# Tuning a minibinder against a RimI-like acetylase

The starting design is an 82-residue minibinder that lays two helices and an N-terminal loop against its target, a ribosomal protein S18 acetylase RimI-like enzyme from Bacteroidota. All structures and binding outcomes here are computed, not measured.

Target: MEYTIRKCEIADLPKLVILCQKHAEFEKADYDPKGKEEGLKEALFNENPKLFCLVVATDNDIVGYVSYNFTYSTWSAGDFIYMDCLFLEEKARNFGIGEVLINKLKQIGKEKNCVNMQWRTPQFNERAIKFYHRIGAKGKDKICFFLDL

Starting binder: VILNADMSPAELRQEIRFARGFIAQTRRDIREARRELREARARGASPDEIADLEDELHEAQGRYVFLRRALRRLQRQLAALQ

The two are predicted to dock like this:
Amino acid sequence: MEYTIRKCEIADLPKLVILCQKHAEFEKADYDPKGKEEGLKEALFNENPKLFCLVVATDNDIVGYVSYNFTYSTWSAGDFIYMDCLFLEEKARNFGIGEVLINKLKQIGKEKNCVNMQWRTPQFNERAIKFYHRIGAKGKDKICFFLDL
Amino acid sequence: VILNADMSPAELRQEIRFARGFIAQTRRDIREARRELREARARGASPDEIADLEDELHEAQGRYVFLRRALRRLQRQLAALQ
Repeated sequence: MEYTIRKCEIADLPKLVILCQKHAEFEKADYDPKGKEEGLKEALFNENPKLFCLVVATDNDIVGYVSYNFTYSTWSAGDFIYMDCLFLEEKARNFGIGEVLINKLKQIGKEKNCVNMQWRTPQFNERAIKFYHRIGAKGKDKICFFLDL
Repeated sequence: VILNADMSPAELRQEIRFARGFIAQTRRDIREARRELREARARGASPDEIADLEDELHEAQGRYVFLRRALRRLQRQLAALQ
């Protein structure tokens, strides 16, 4: 499969929302696409962005994305790079693209002197967990709590 | 490993260094995956274990192809600026 990895652009946003919907379906979560294109536009292309996004591009289409941000850790007294989402369409899987994206985020984190890189995955995603362990990540059990505001 | 428009020569050189390092690591990954697959077959490992190791090798080979292509494109971009 021939592809490139590049920064997300405004023109990608309609398809990025579709990829987010597919990603939520894969993780058995609800996703409402209404308003997300404008929200992501503001988050990604603001003068002080809240989120960063790389896309996997083939021809005039995107088939995957990784989103990330930088979070300060009180205990480390330093920043870590947080991988918010990593998703590939089925046709883009099994080409090693996920590891290329993770390796790029590792490079970004090192260049910004981050102490580590962190992310979460559903416990039922055994294939992804196996992949993450193979690339050297260490899993920790925690409960993710949500409280409505 | 990223190809963005309007990268500076310094940014391109940094990406080239990263790509070269990742290519070297990926060559080692391919050699290791081939060894692991050979050893698993010799000990009569399960079909599921064999399939997992074959996927690892296939994915490592896919990374290698991408990285070699990315390196060539980065080198052409840098040459065009000089």

The binder's loop runs along a target strand, hydrogen bonding to the backbone of Ile5 and Lys7. Binder Phe18, Phe22 and Phe66 cover a surface that includes target Val100 and Asn103, while salt bridges reach target Glu99, Lys104, Arg127, Lys130 and Arg134.

## Mutant 1

Binder phenylalanine 18, resting on target Asn103 and Gln107, changes to leucine. Glutamate 56, paired with target Arg134, becomes aspartate, and histidine 58, hydrogen bonded to target Asn94's backbone, becomes asparagine.

This binder is predicted to stick about as well as the start, which is kept. Leu18 reaches only Gln107 and Asn58 loses the hydrogen bond, but Asp56 keeps the salt bridge. New contacts, such as binder Phe66 against target Ile97, may compensate.

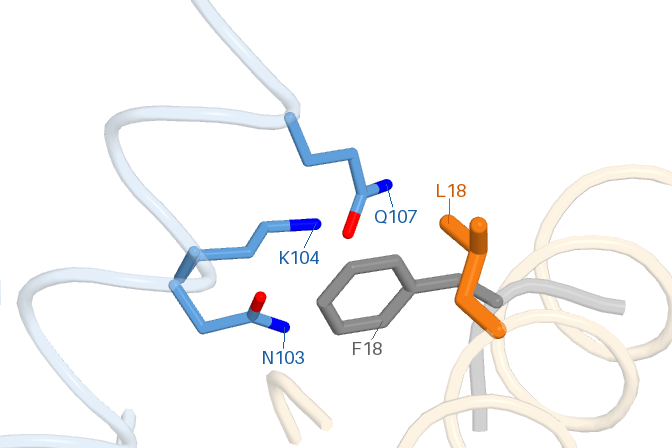
Phenylalanine 18 to leucine, with the old side chain gray, the new one orange, and target Asn103, Lys104 and Gln107 blue. Each close-up shows one of several predicted models, with close polar atoms joined by dashes; the discussion ignores those that don't recur across predictions.

## Mutant 2

The mutations are glutamine 14 to glutamate, glutamate 15 to asparagine and arginine 63 to threonine. The originals hydrogen bond to target Glu111 and form salt bridges with target Lys104 and Glu99, respectively.

Predicted binding deteriorates sharply, and the binder has no reliable placement. Removing those bridges while setting a negative charge beside Glu111 probably spoils the charge match.

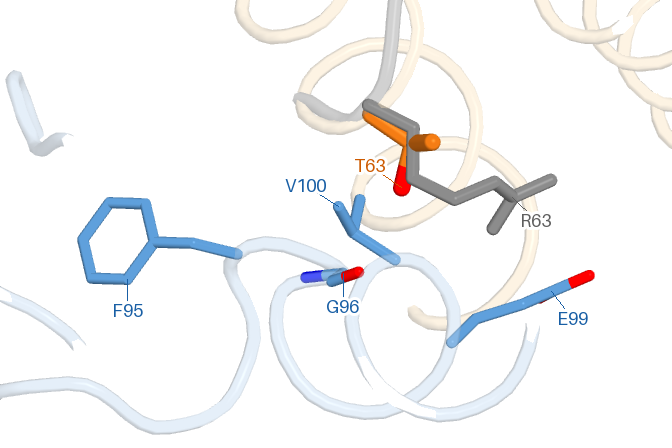
Arginine 63 to threonine, overlaid on the earlier pose near target Glu99 and Val100.

## Mutant 3

This mutant takes leucine 3 to glutamine, glutamate 15 to leucine, and both phenylalanine 18 and glutamate 56 to threonine. On the target, the leucine bonds to Ile5's backbone, the phenylalanine covers Asn103 and Gln107, and the glutamates pair with Lys104 and Arg134.

The model makes it a far weaker binder than the start. Its contacts are uncertain, but losing both acids and an aromatic ring is a plausible cause.

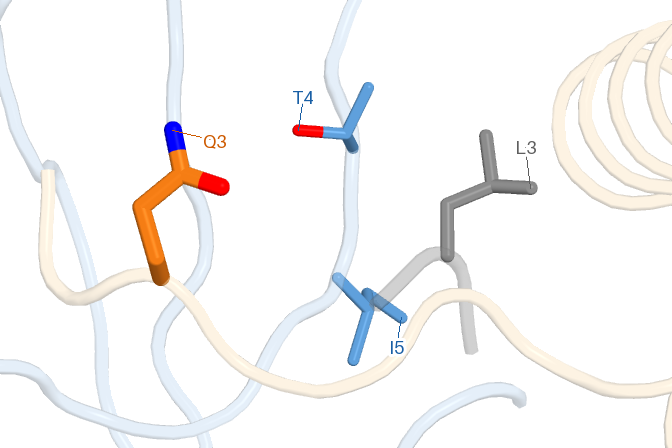
Leucine 3 to glutamine, overlaid on the earlier pose beside target Thr4 and Ile5.

## Mutant 4

In the second helix, aspartate 52 changes to glutamate, histidine 58 to phenylalanine and glycine 62 to methionine. The originals respectively pair with target Lys130, hydrogen bond to Asn94 and graze Phe95.

Computed affinity declines steeply, leaving the binding geometry unclear. Glycine has no side chain, so methionine may crowd a close approach, though no mutation is tested alone.

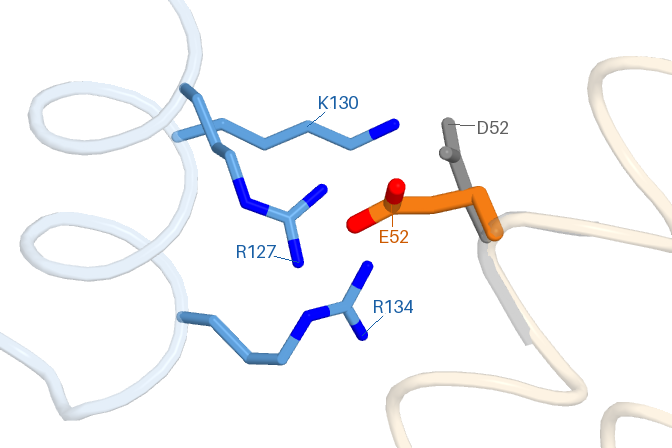
Aspartate 52 to glutamate, overlaid on the earlier pose near target Arg127, Lys130 and Arg134.

## Mutant 5

Phenylalanine 18, against target Asn103 and Gln107, changes to tyrosine. Phenylalanine 22, against target Val100 and Asn103, becomes alanine, and arginine 73, skimming target Thr4, becomes glycine.

This binder is expected to stick less well than the start. Tyr18 hydrogen bonds to Asn103's backbone, but Ala22 and Gly73 make no lasting contact. Alanine is probably too short to cover Val100, and glycine may loosen the helix.

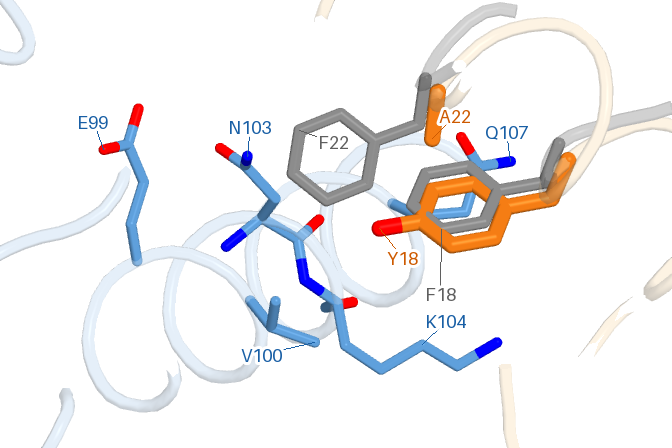
Phenylalanine 18 to tyrosine and phenylalanine 22 to alanine, beside target Val100, Asn103 and Gln107.

## Mutant 6

Glutamine 14, the partner of target Glu111, changes to valine. Glutamate 59, lying on target Asn94 and Gly96, becomes aspartate, and arginine 63, paired with target Glu99, becomes tyrosine.

Modelled binding deteriorates greatly, with no trustworthy arrangement. Valine's side chain cannot hydrogen bond and tyrosine lacks a positive charge, so both target glutamates probably lose their partners.

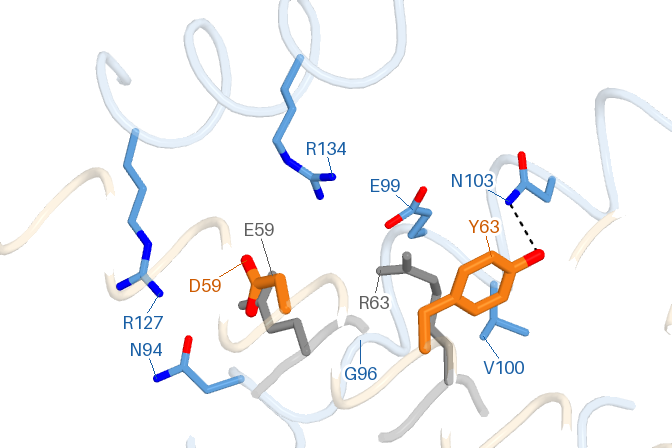
Arginine 63 to tyrosine and glutamate 59 to aspartate, near target Asn94, Gly96 and Glu99.

## Mutant 7

Isoleucine 2, touching target Lys104, changes to leucine. Aspartate 29, near the like-charged target Glu99, becomes asparagine, and glutamate 56, paired with target Arg134, becomes arginine.

The prediction is a much weaker binder than the start, with no settled position. Reversing the charge opposite Arg134 likely creates repulsion that outweighs any relief near Glu99.

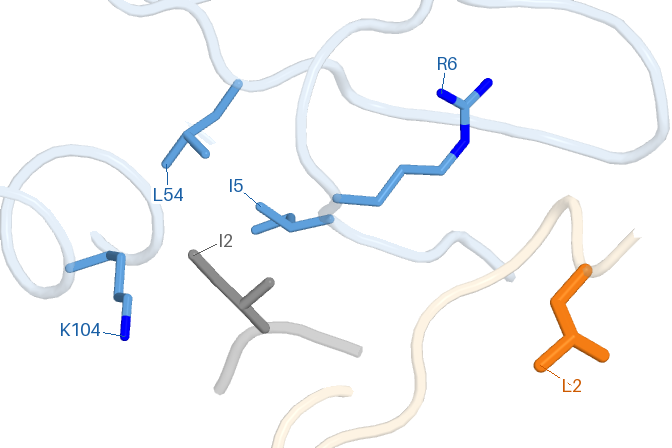
Isoleucine 2 to leucine, overlaid on the earlier pose near target Ile5, Leu54 and Lys104.

## Mutant 8

Here leucine 3 changes to asparagine, aspartate 29 to serine, glutamate 59 to aspartate and phenylalanine 66 to valine. On the target, the first three originals sit by Ile5, Glu99 and Gly96 respectively, while the ring covers Tyr3, Ile5 and Val100.

Predicted affinity falls heavily, and the contacts cannot be trusted. Valine may underfill the hydrophobic patch, and the shorter Asp59 may fit the target loop poorly.

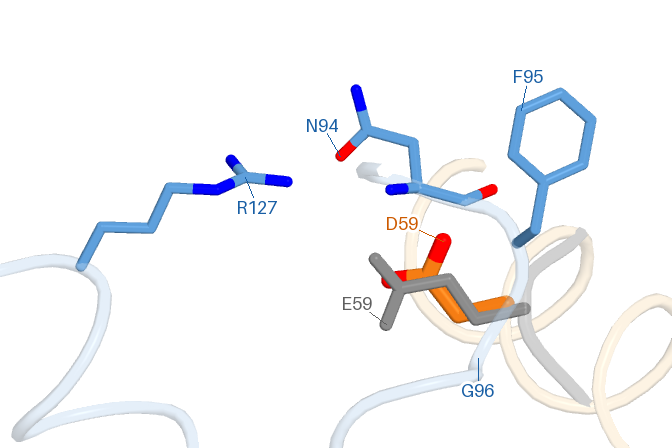
Glutamate 59 to aspartate, overlaid on the earlier pose beside target Asn94, Phe95 and Gly96.

## Mutant 9

Leucine 3 changes to lysine and asparagine 4 to arginine, where the loop bonds to target Ile5 and Lys7. Glycine 62, just brushing target Phe95, becomes tyrosine.

This binder is predicted to stick far worse than the start and finds no convincing fit. The added positive charges may repel Lys7, and position 62 again receives a bulky side chain that may lack room.

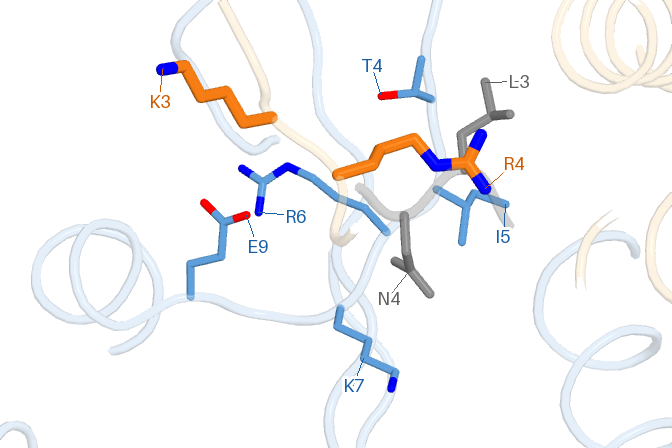
Asparagine 4 to arginine and leucine 3 to lysine, overlaid on the earlier pose beside target Ile5 and Lys7.

## Mutant 10

The mutations are glutamine 14 to asparagine, glutamate 15 to tyrosine, glutamate 36 to tryptophan and glutamate 56 to aspartate. Binder Glu36 has no stable partner, while the others engage target Glu111, Lys104 and Arg134, respectively.

Computed binding deteriorates severely, leaving the placement unresolved. Asp56 was tolerated in mutant 1, so suspicion falls more on shortening residue 14 and removing the charge at 15.

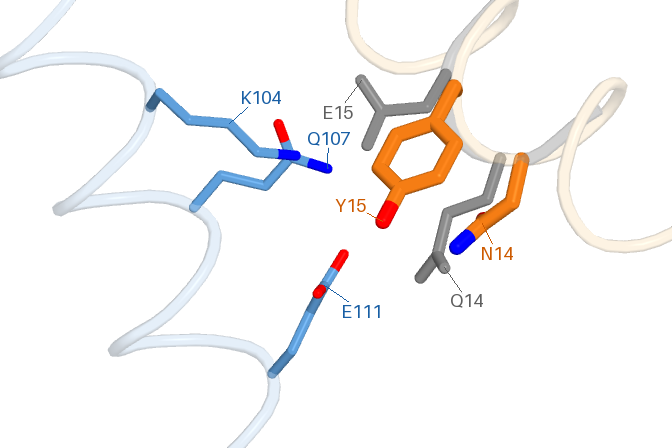
Glutamate 15 to tyrosine and glutamine 14 to asparagine, overlaid on the earlier pose near target Lys104, Gln107 and Glu111.

## Mutant 11

Asparagine 4, bonded to target Lys7's backbone, changes to glutamine, and phenylalanine 66, on target Tyr3, Ile5 and Val100, to tyrosine. Aspartate 48, without a regular contact, becomes glutamate, and arginine 69, grazing target Glu2, becomes glutamine.

The result is predicted to be a stronger binder and becomes the best design so far, carrying all four mutations forward. Gln4 and Tyr66 preserve the old contacts, and binder Leu3 now leans on target Thr4. Such small differences do not clearly explain the gain.

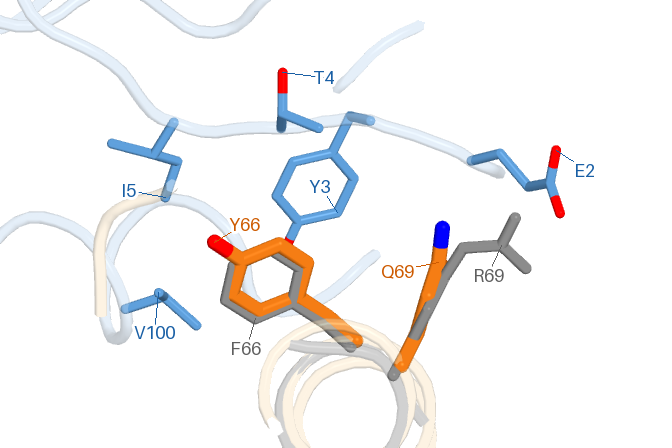
Phenylalanine 66 to tyrosine and arginine 69 to glutamine, near target Glu2, Tyr3, Ile5 and Val100.

## Mutant 12

On this new background, leucine 3, alongside target Thr4 and Ile5, changes to methionine. Glutamate 15 and aspartate 52, partners of target Lys104 and Lys130, become arginine and glycine, respectively.

Modelled affinity declines sharply, with no dependable complex. Both lysines lose their acidic partners, and Arg15 probably repels Lys104.

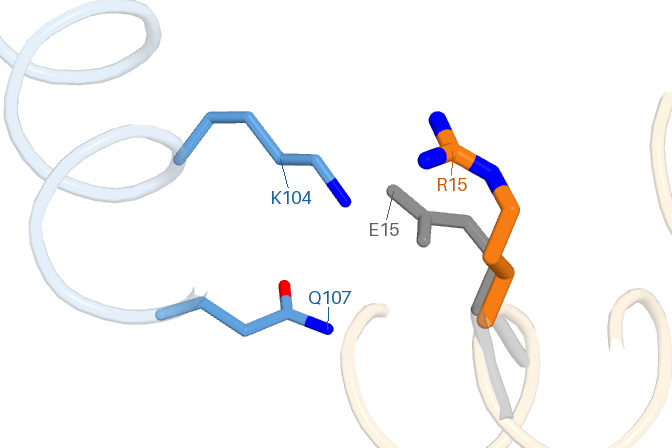
Glutamate 15 to arginine, overlaid on the earlier pose beside target Lys104 and Gln107.

## Mutant 13

Glutamate 59, now contacting target Arg134 as well as Asn94 and Gly96, changes to aspartate. Arginine 63, paired with target Glu99, becomes valine, and tyrosine 66, on target Tyr3, Ile5 and Val100, becomes arginine.

This binder is expected to stick far worse than the best design so far, and its position is uncertain. Likely causes are the lost bridge to Glu99 and a charge placed on a hydrophobic patch.

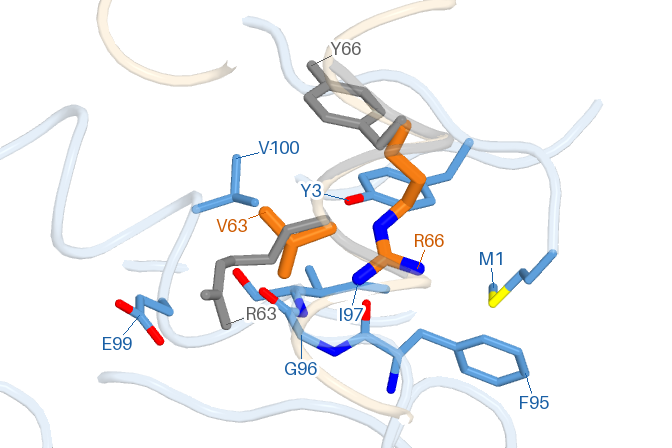
Tyrosine 66 to arginine and arginine 63 to valine, overlaid on the earlier pose near target Tyr3, Glu99 and Val100.

## Mutant 14

Glutamine 4, bonded to target Lys7, changes to arginine. Phenylalanine 22, covering target Val100 and Asn103, becomes leucine, and glutamate 56, paired with target Arg134, becomes isoleucine.

Predicted binding deteriorates. Arg4 trades the hydrogen bond for a like charge near Lys7, Leu22 misses Val100, and Ile56 touches Arg134 without a salt bridge. Each loss could contribute.

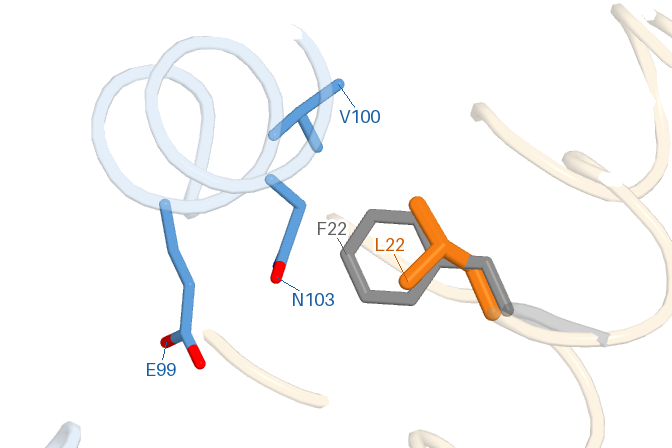
Phenylalanine 22 to leucine, beside target Glu99, Val100 and Asn103.

## Mutant 15

Valine 1 and glutamine 4 both change to tyrosine, isoleucine 2 to methionine and phenylalanine 22 to leucine. The three loop residues lie along target Ile5, Lys7, Leu54 and Lys104, the valine only lightly, while the ring covers Val100 and Asn103.

The model gives a far weaker binder than the best design so far. Tyr1 meets target Phe52 and Tyr4 bonds to Lys104, but the bonds to the Ile5 and Lys7 backbones disappear, and Leu22 again misses Val100. The larger residues seem to pull the loop off its strand.

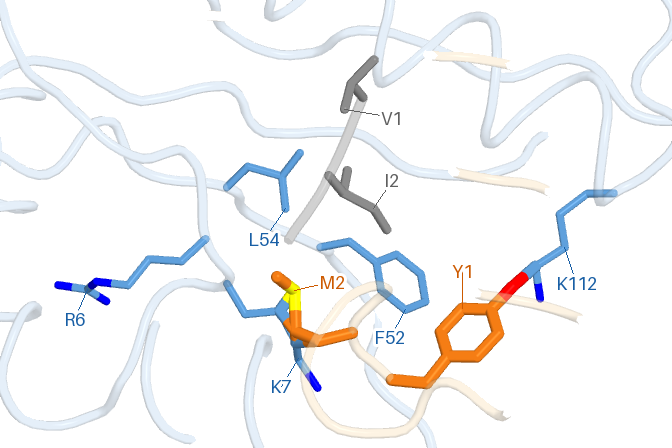
Isoleucine 2 to methionine and valine 1 to tyrosine near target Phe52 and Leu54, with the old binder overlaid on the new pose.

## Mutant 16

Phenylalanine 22, on target Val100 and Asn103, changes to methionine. Alanine 24, with no persistent contact, becomes arginine, and tyrosine 66, on target Tyr3, Ile5 and Val100, returns to phenylalanine.

Predicted affinity improves, and all three mutations are kept. Met22 retains both contacts, perhaps because its flexible chain reaches where branched leucine does not. Phe66 adds target Ile97, binder Val1 and Leu67 settle against Val100, and Arg24 finds no steady partner. Fuller hydrophobic packing is the likely benefit, though no single mutation can take the credit.

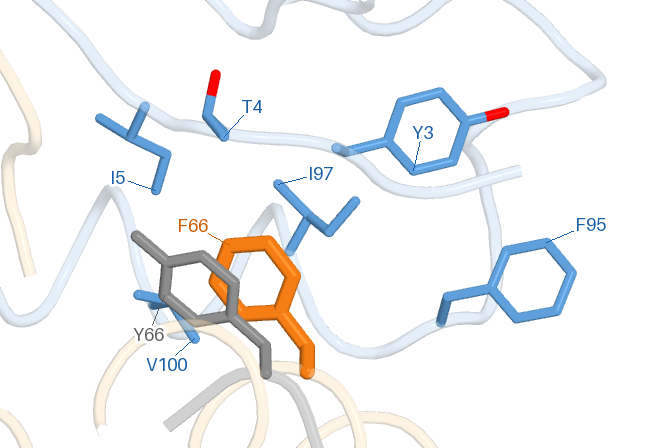
Tyrosine 66 to phenylalanine, among target Tyr3, Ile5, Ile97 and Val100.

## What this target wants

The best design overall is mutant 16: VILQADMSPAELRQEIRFARGMIRQTRRDIREARRELREARARGASPEEIADLEDELHEAQGRYVFLRQALRRLQRQLAALQ

It differs from the start by Gln4, Met22, Arg24, Glu48 and Gln69, and is predicted to bind far better.

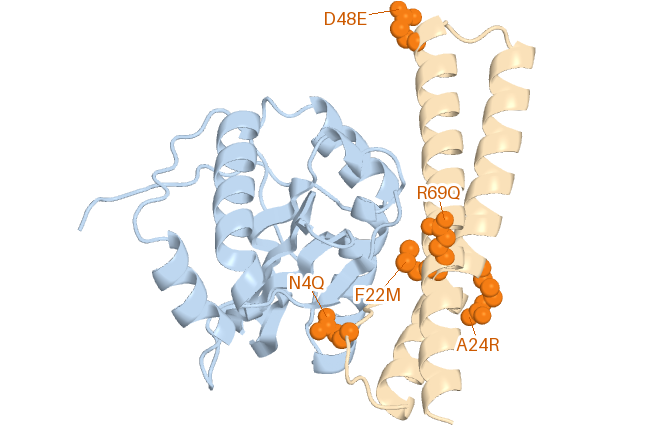
The final complex, with the target pale blue, the binder pale orange and side chains that differ from the start as orange spheres.

The predictions favor hydrophobic cover around target Val100, supplied by an aromatic ring at binder position 66 and methionine or phenylalanine at 22, with Phe18 further along the target helix. They also favor a loop that keeps its bonds to the backbone of target Ile5 and Lys7, with a neutral amide at position 4.

Around that core, the favored designs match polar partners: binder Gln14 with target Glu111, Glu15 with target Lys104, Asp52 with target Lys130, an acid at 56 with target Arg134, and Arg63 with target Glu99. Binder Glu59 rests on the target loop at Asn94 and Gly96.

Because mutations came in groups, the warnings are inferences. The predictions argue against positive charge at binder positions 4, 15, 56 or 66, alanine or leucine at 22, aspartate at 59, bulk at 62, replacing Arg63, and crowding the N-terminal loop with aromatic rings.